User: The target, a Myxococcota carrier domain-containing protein, is MDATSVNQALKGFITEKLLHGDGADLTDHTPLLEWEIVDSLAMVSLLTFVQKTFGVTIPDAEVSPRNFQSIEALQNLIVNVAQDRPEAADGDTNKGA
The starting nanobody is QVQLVESGGSLVQPGGSLRLSCAASGRTFGDYDHGWFRQAPGKEREFVAAIRSKSGSTNYADSAKGRFTLSRDNTKNTVYLQMNSLKPDDTAVYYCAAFALSYVGGELEFGMYWGQGTQVTVSS

Backbone model:
Amino acid sequence: MDATSVNQALKGFITEKLLHGDGADLTDHTPLLEWEIVDSLAMVSLLTFVQKTFGVTIPDAEVSPRNFQSIEALQNLIVNVAQDRPEAADGDTNKGA
Amino acid sequence: QVQLVESGGSLVQPGGSLRLSCAASGRTFGDYDHGWFRQAPGKEREFVAAIRSKSGSTNYADSAKGRFTLSRDNTKNTVYLQMNSLKPDDTAVYYCAAFALSYVGGELEFGMYWGQGTQVTVSS
Repeated sequence: MDATSVNQALKGFITEKLLHGDGADLTDHTPLLEWEIVDSLAMVSLLTFVQKTFGVTIPDAEVSPRNFQSIEALQNLIVNVAQDRPEAADGDTNKGA
Repeated sequence: QVQLVESGGSLVQPGGSLRLSCAASGRTFGDYDHGWFRQAPGKEREFVAAIRSKSGSTNYADSAKGRFTLSRDNTKNTVYLQMNSLKPDDTAVYYCAAFALSYVGGELEFGMYWGQGTQVTVSS
């Protein structure tokens, strides 16, 4: 799992589902929570999208404004959680090394 | 600070209907968005439906659209999930959730609370 593919998927989801296709000005640093692009329900929808798209379950303790404030923050969280997955899970160990 | 108690889970036949209830305790019922999640054996917990406290607008997972209806009764501090056209794939423990994004002491915080779950089984 690489950061670029996570970034592209998050931008696609936010543009399509939250901005109704109007994501031309969306950047990695856009303040998602402060500008109310992502509200509490959208945070929950993002959790579902991340789980289905990347097979990553974000721990409840990491579901926080700090981690959801921007695409960059959320991207980094997803990559870090994916790196902490048990080695034997799904048999996905060193693919593409 | 929030207690959620689900009820209404049962065994039903395919094509049947069932209504789940989630009673919320606490003085802040209106401050929380509410939703339903479910977890089938051996699978991760997944989103089913949620309702915004402020607007009453609803959001549904693709698997629930057209079959499930979420509603709220503020006088009873209760949310409901009406499930129609049930399928074996809907078999799961259904959890009620309450969540909010709010400022606490000048900092934005996210709260999320879960009930204990109610079992729904759809089987011939």
Where do they meet?

Expert: Numbering each chain sequentially, the site spans the target's helical stretch from Ser40 to Lys52 and neighbours including Leu33, Glu34, Asp39, Asp60, Val63 and Pro65. The nanobody uses its CDR loops and framework. All structures and binding outcomes here are computed, not measured.

User: Taking that nanobody as the baseline, what about valine in place of Phe99, tryptophan in place of Phe110 and proline in place of Met112?

Expert: In CDR3, Phe99 touches target Ser40, Leu41 and Val44; Phe110 touches Ser40, Met43, Val63 and Pro65; Met112 touches Asp60. Predicted binding suffers greatly. No reliable pose emerges, so the cause is unclear.

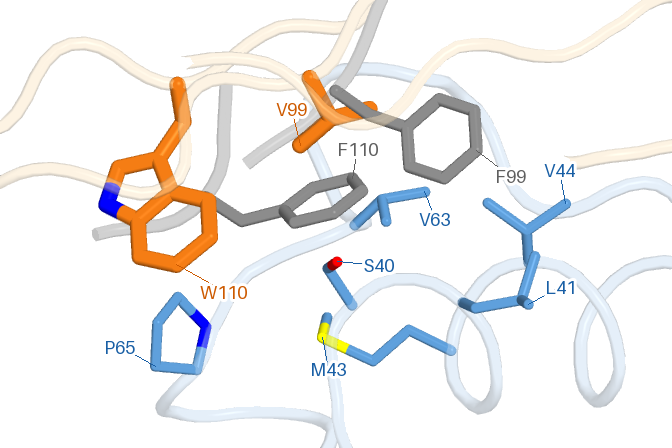
Valine in place of Phe99 and tryptophan in place of Phe110, overlaid on the baseline pose (old gray, new orange), near target Ser40, Val44 and Pro65 (blue). Only one of the repeated predictions is pictured each time, with dashes for its possible hydrogen bonds; the text follows the consensus of the predictions, so the two can differ.

User: Leucine in place of Asn59, phenylalanine in place of Leu108 and tryptophan in place of Met112?

Expert: CDR2's Asn59 touches target Leu41 and hydrogen-bonds to Ser45; CDR3's Leu108 touches Leu33 and Pro65, and Met112 meets Asp60. The mutations boost predicted binding and become the baseline. Leu59 keeps only Leu41, Phe108 adds Glu34, and Trp112 adds Val44, Leu47 and Val63. Broader hydrophobic burial probably helps, though credit cannot be divided.

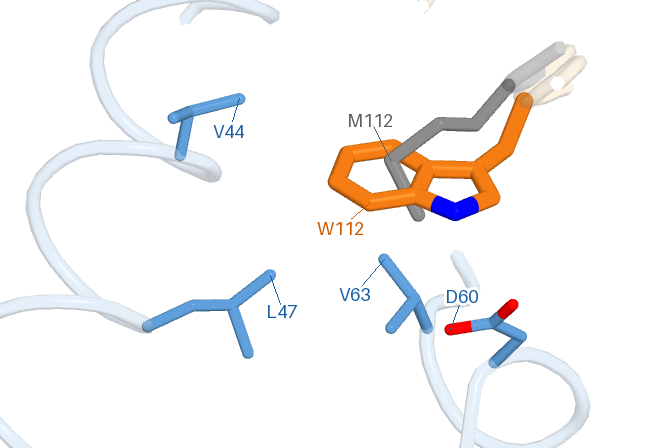
Tryptophan in place of Met112, with target Val44, Leu47, Asp60 and Val63.

User: Glutamine in place of Asp33 and aspartate in place of Phe99?

Expert: CDR1's Asp33 hydrogen-bonds to target Ser40, which Phe99 also touches. This candidate is predicted to bind far more weakly, with no dependable pose. Burying charge beside target Leu41 and Val44 may be costly.

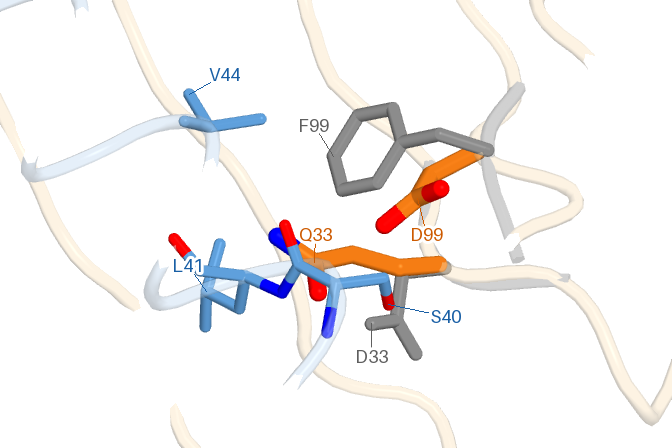
Aspartate in place of Phe99 and glutamine in place of Asp33, overlaid on the baseline pose near target Ser40, Leu41 and Val44.

User: Tryptophan in place of Phe99?

Expert: Phe99 rests against target Ser40, Leu41 and Val44. Predicted binding strength increases, making this the baseline. Trp99 gives up Leu41 but hydrogen-bonds to Ser40's backbone, probably through the indole NH that phenylalanine lacks. Binder Asp33 also gains a bond to target Leu41's backbone.

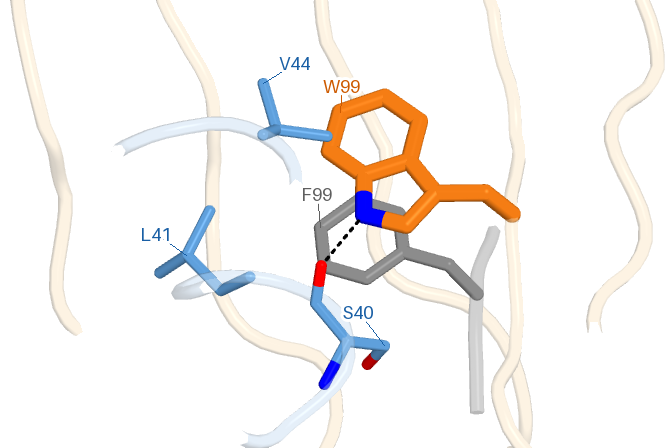
Tryptophan in place of Phe99, with target Ser40, Leu41 and Val44.

User: Tyrosine in place of Asp33 and glycine in place of Ala50?

Expert: Asp33 bonds to target Ser40 and Leu41; CDR2's Ala50 grazes Leu41. The predicted effect is strongly unfavourable. The pose is uncertain, but losing aspartate's hydrogen bonds could contribute.

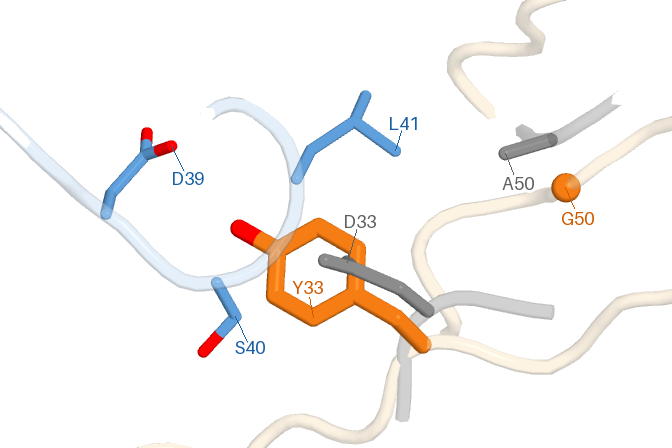
Tyrosine in place of Asp33 and glycine in place of Ala50, near target Asp39, Ser40 and Leu41.

User: Lysine in place of Arg52 and asparagine in place of Trp112?

Expert: CDR2's Arg52 salt-bridges target Asp39 and touches Leu41; Trp112 covers Val44, Leu47, Asp60 and Val63. The pair sharply erodes predicted binding. Lys52 keeps only the bridge, while Asn112 holds no stable contact, likely exposing that largely hydrophobic patch.

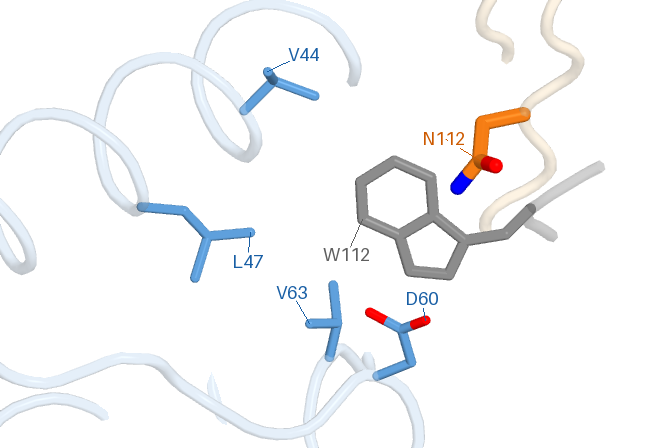
Asparagine in place of Trp112, with target Val44, Leu47, Asp60 and Val63.

User: Lysine in place of Glu109?

Expert: CDR3's Glu109 only brushes target Pro65. The candidate is predicted to bind about as the baseline does and is not kept. Lys109 is equally peripheral, so charge seems unimportant here.

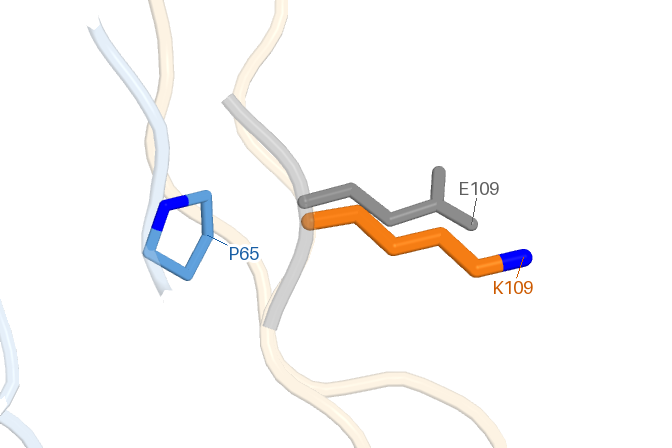
Lysine in place of Glu109, with target Pro65.

User: Isoleucine in place of Leu101?

Expert: CDR3's Leu101 touches target Asp39, Ser40 and Met43. Predicted binding strength decreases. Ile101 keeps those partners, while binder Phe110 gains contacts and Trp112 loses target Leu47. Branching nearer the backbone may shift the loop, but the contacts offer no clear explanation.

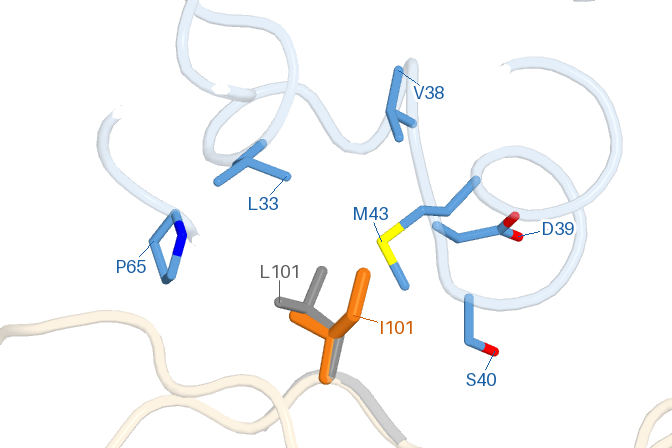
Isoleucine in place of Leu101, with target Asp39, Ser40 and Met43.

User: Alanine in place of Leu59?

Expert: Leu59 lies against target Leu41. Predicted binding suffers badly. Ala59 hardly reaches Leu41, suggesting that this position needs a longer hydrophobic side chain.

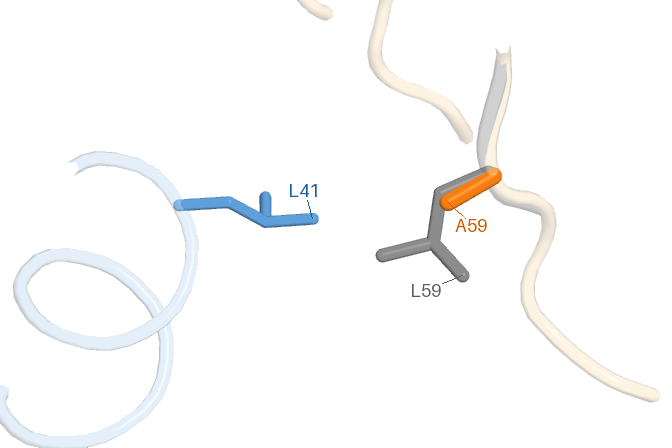
Alanine in place of Leu59, with the baseline overlaid on the new pose, beside target Leu41.

User: Leucine in place of both Phe108 and Trp112?

Expert: Phe108 touches target Leu33, Glu34 and Pro65; Trp112 spans Val44, Leu47, Asp60 and Val63. These mutations severely erode predicted binding. Leu108 loses Glu34 and Leu112 merely skims Asp60, so leucine probably covers too little surface.

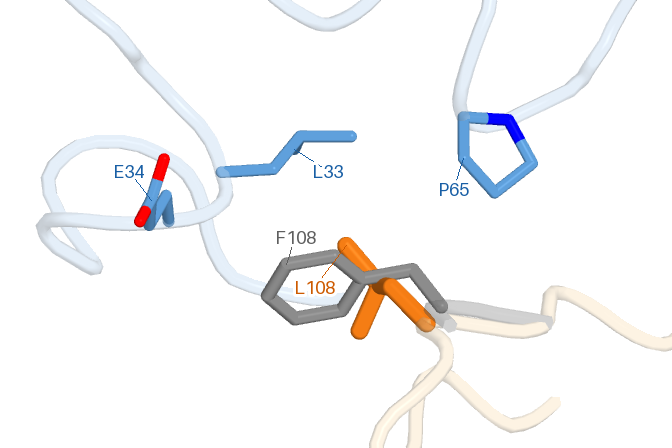
Leucine in place of Phe108, with target Leu33, Glu34 and Pro65.

User: Glutamate in place of Asp33, histidine in place of Arg52 and tyrosine in place of Phe110?

Expert: Asp33 bonds to target Ser40 and Leu41, Arg52 pairs with Asp39, and Phe110 touches Met43, Val63 and Pro65. The candidate is expected to bind more weakly. The hydrogen bonds and salt bridge vanish, and Tyr110 trades Met43 and Val63 for Ser64. Even these modest substitutions seem to upset the fit.

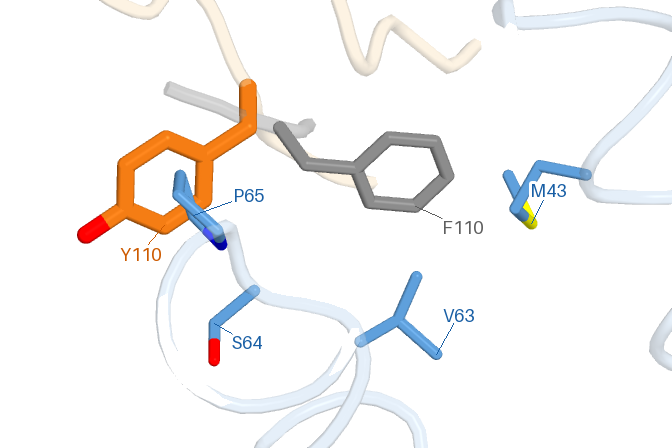
Tyrosine in place of Phe110, with target Met43, Val63, Ser64 and Pro65.

User: Histidine in place of both Arg52 and Ala100, and valine in place of Leu101?

Expert: Arg52 pairs with target Asp39, CDR3's Ala100 grazes Ser40, and Leu101 touches Asp39, Ser40 and Met43. Predicted binding strength decreases steeply. His52 loses the bridge, His100 finds no lasting partner, and Val101 retains only Ser40. Lost charge pairing and packing probably both matter.

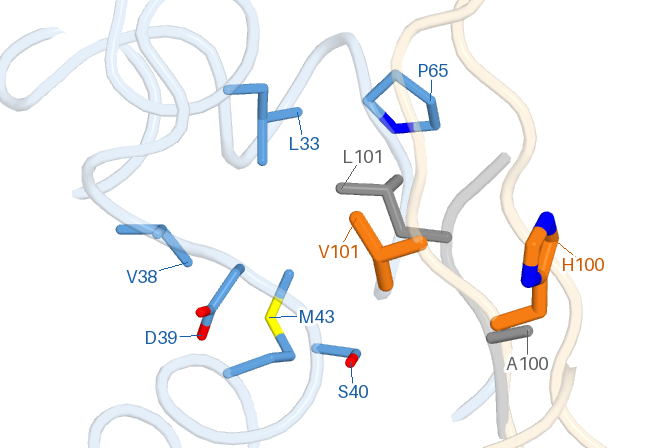
Valine in place of Leu101 and histidine in place of Ala100, near target Asp39, Ser40 and Met43.

User: Glycine in place of Ser53 and lysine in place of Tyr103?

Expert: Neither Ser53 in CDR2 nor Tyr103 in CDR3 steadily touches the target. Predicted binding improves, and both mutations join the baseline. Lys103 salt-bridges target Glu34, the likely gain, though a contribution from Gly53, still out of contact, cannot be excluded.

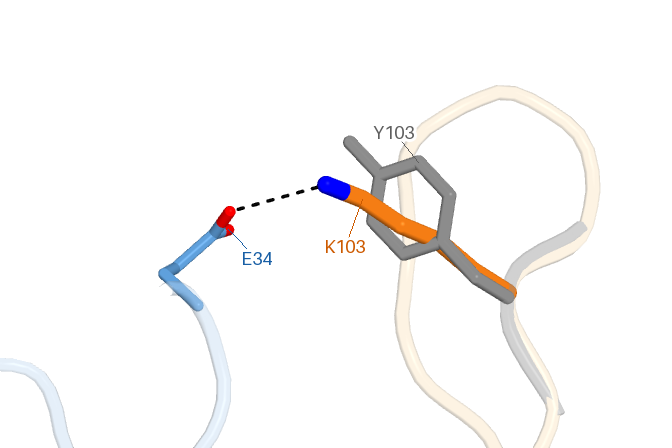
Lysine in place of Tyr103, with target Glu34.

User: Glycine in place of Asp33 and tryptophan in place of Phe110?

Expert: Asp33 bonds to target Ser40 and Leu41; Phe110 touches Met43, Val63 and Pro65. The pair heavily erodes predicted binding. Trp110 keeps those partners while Gly33 loses both bonds, making glycine the likelier cause.

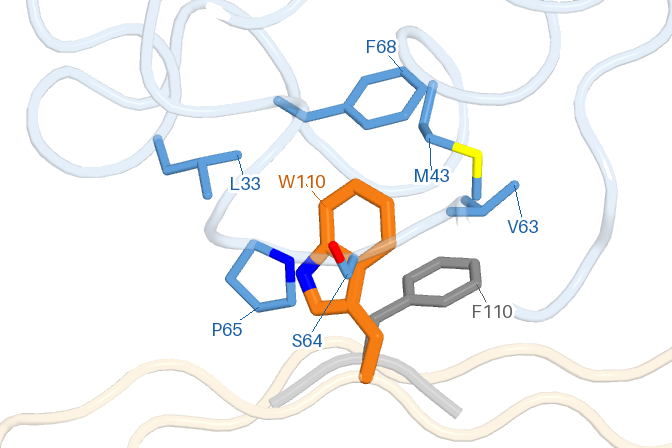
Tryptophan in place of Phe110, with target Met43, Val63 and Pro65.

User: Asparagine in place of Leu59 and leucine in place of Trp112?

Expert: Leu59 meets target Leu41, and Trp112 covers the patch around Leu47. The candidate is predicted to bind less tightly. Asn59 still touches Leu41, but Leu112 scarcely reaches Asp60, and framework Arg45 loses its links to target Gln51 and Asp60. The large ring may steady its surroundings.

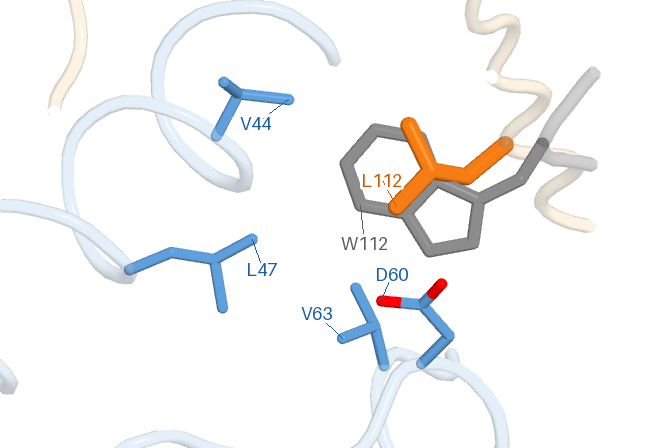
Leucine in place of Trp112, with target Val44, Leu47, Asp60 and Val63.

User: Those two mutations, plus phenylalanine in place of Trp99?

Expert: Beyond the contacts of Leu59 and Trp112, Trp99 touches target Val44 and bonds to Ser40's backbone. Predicted binding strength falls far below the baseline. Asn59 bonds to Ser45 and Phe99 touches Leu41, but the backbone bond is gone and Leu112 contributes little. The deeper drop again supports tryptophan at 99.

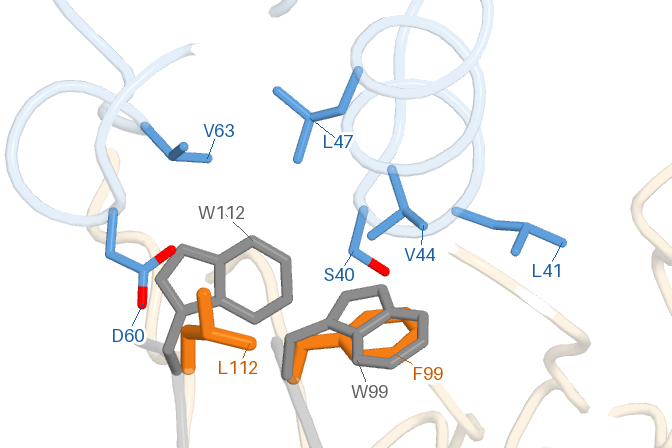
Phenylalanine in place of Trp99 and leucine in place of Trp112, near target Ser40, Val44 and Asp60.

User: Tyrosine in place of Asp33, histidine in place of Trp99 and arginine in place of Trp112?

Expert: Asp33 and Trp99 bond to target Ser40; Trp112 covers Val44, Leu47, Asp60 and Val63. Predicted binding suffers markedly. Tyr33 makes packing contacts only, and His99 hardly meets Ser40. Arg112 salt-bridges Asp60, but binder Arg45 loses its own bridge there, so little seems to offset the losses.

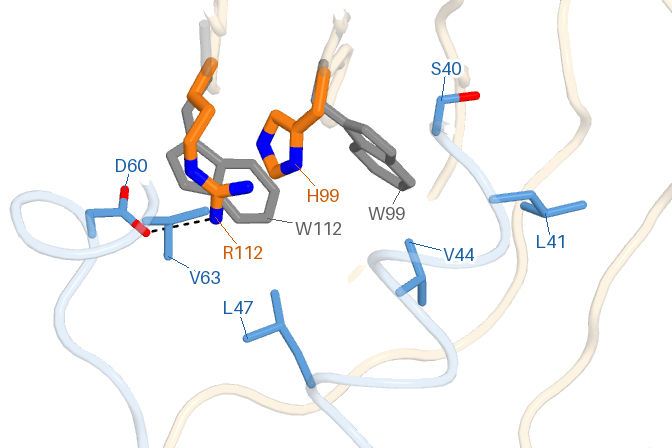
Arginine in place of Trp112 and histidine in place of Trp99, near target Ser40, Val44 and Asp60.

User: Leucine in place of Ala100, serine in place of Leu101 and methionine in place of Phe108?

Expert: Ala100 grazes target Ser40, Leu101 touches Asp39, Ser40 and Met43, and Phe108 touches Leu33, Glu34 and Pro65. The trio greatly erodes predicted binding. Without a trustworthy pose, lost hydrophobic packing is only a guess.

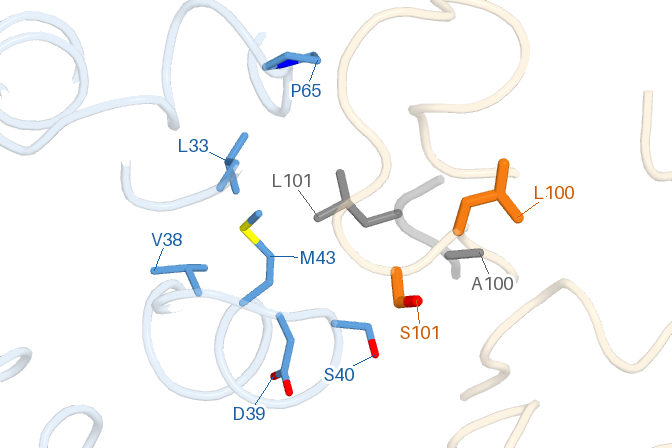
Serine in place of Leu101 and leucine in place of Ala100, near target Asp39, Ser40 and Met43.

User: Lysine in place of Glu109, on the current baseline?

Expert: Glu109 still just brushes target Pro65. The candidate is predicted to bind much as the baseline does, and is set aside. Lys109 likewise seems too peripheral to matter.

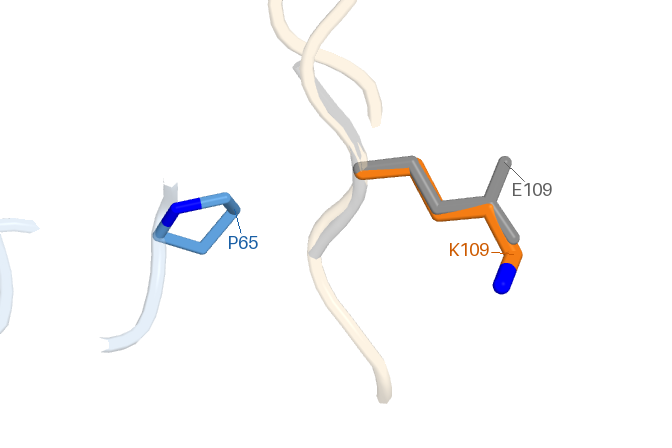
Lysine in place of Glu109, with target Pro65.

User: Which design is best overall?

Expert: The baseline carrying Gly53, Leu59, Trp99, Lys103, Phe108 and Trp112. Its interface is confidently modelled, and its predicted binding far exceeds the starting nanobody's.
Its sequence is QVQLVESGGSLVQPGGSLRLSCAASGRTFGDYDHGWFRQAPGKEREFVAAIRGKSGSTLYADSAKGRFTLSRDNTKNTVYLQMNSLKPDDTAVYYCAAWALSKVGGEFEFGWYWGQGTQVTVSS

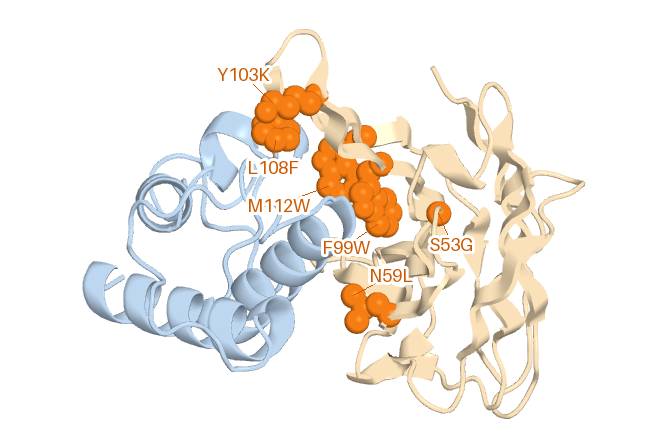
The final complex, with the target pale blue, the binder pale orange and mutated side chains as orange spheres.

User: What does this target want from a binder?

Expert: The predictions favor broad hydrophobic coverage: Trp112 over target Val44, Leu47 and Val63, Phe108 and Phe110 around target Pro65, Leu59 on target Leu41, and Leu101 by target Met43. They also favor hydrogen bonds from Asp33 and Trp99 to target Ser40, and salt bridges from Arg52, Lys103 and Arg45 to target Asp39, Glu34 and Asp60, respectively.

Binder position 109 tolerates either charge. Avoid shrinking 59, 99 or 112, replacing Leu101 even with isoleucine, or giving up the polar contacts of Asp33 and Arg52, bearing in mind that much of this evidence comes from combined mutations.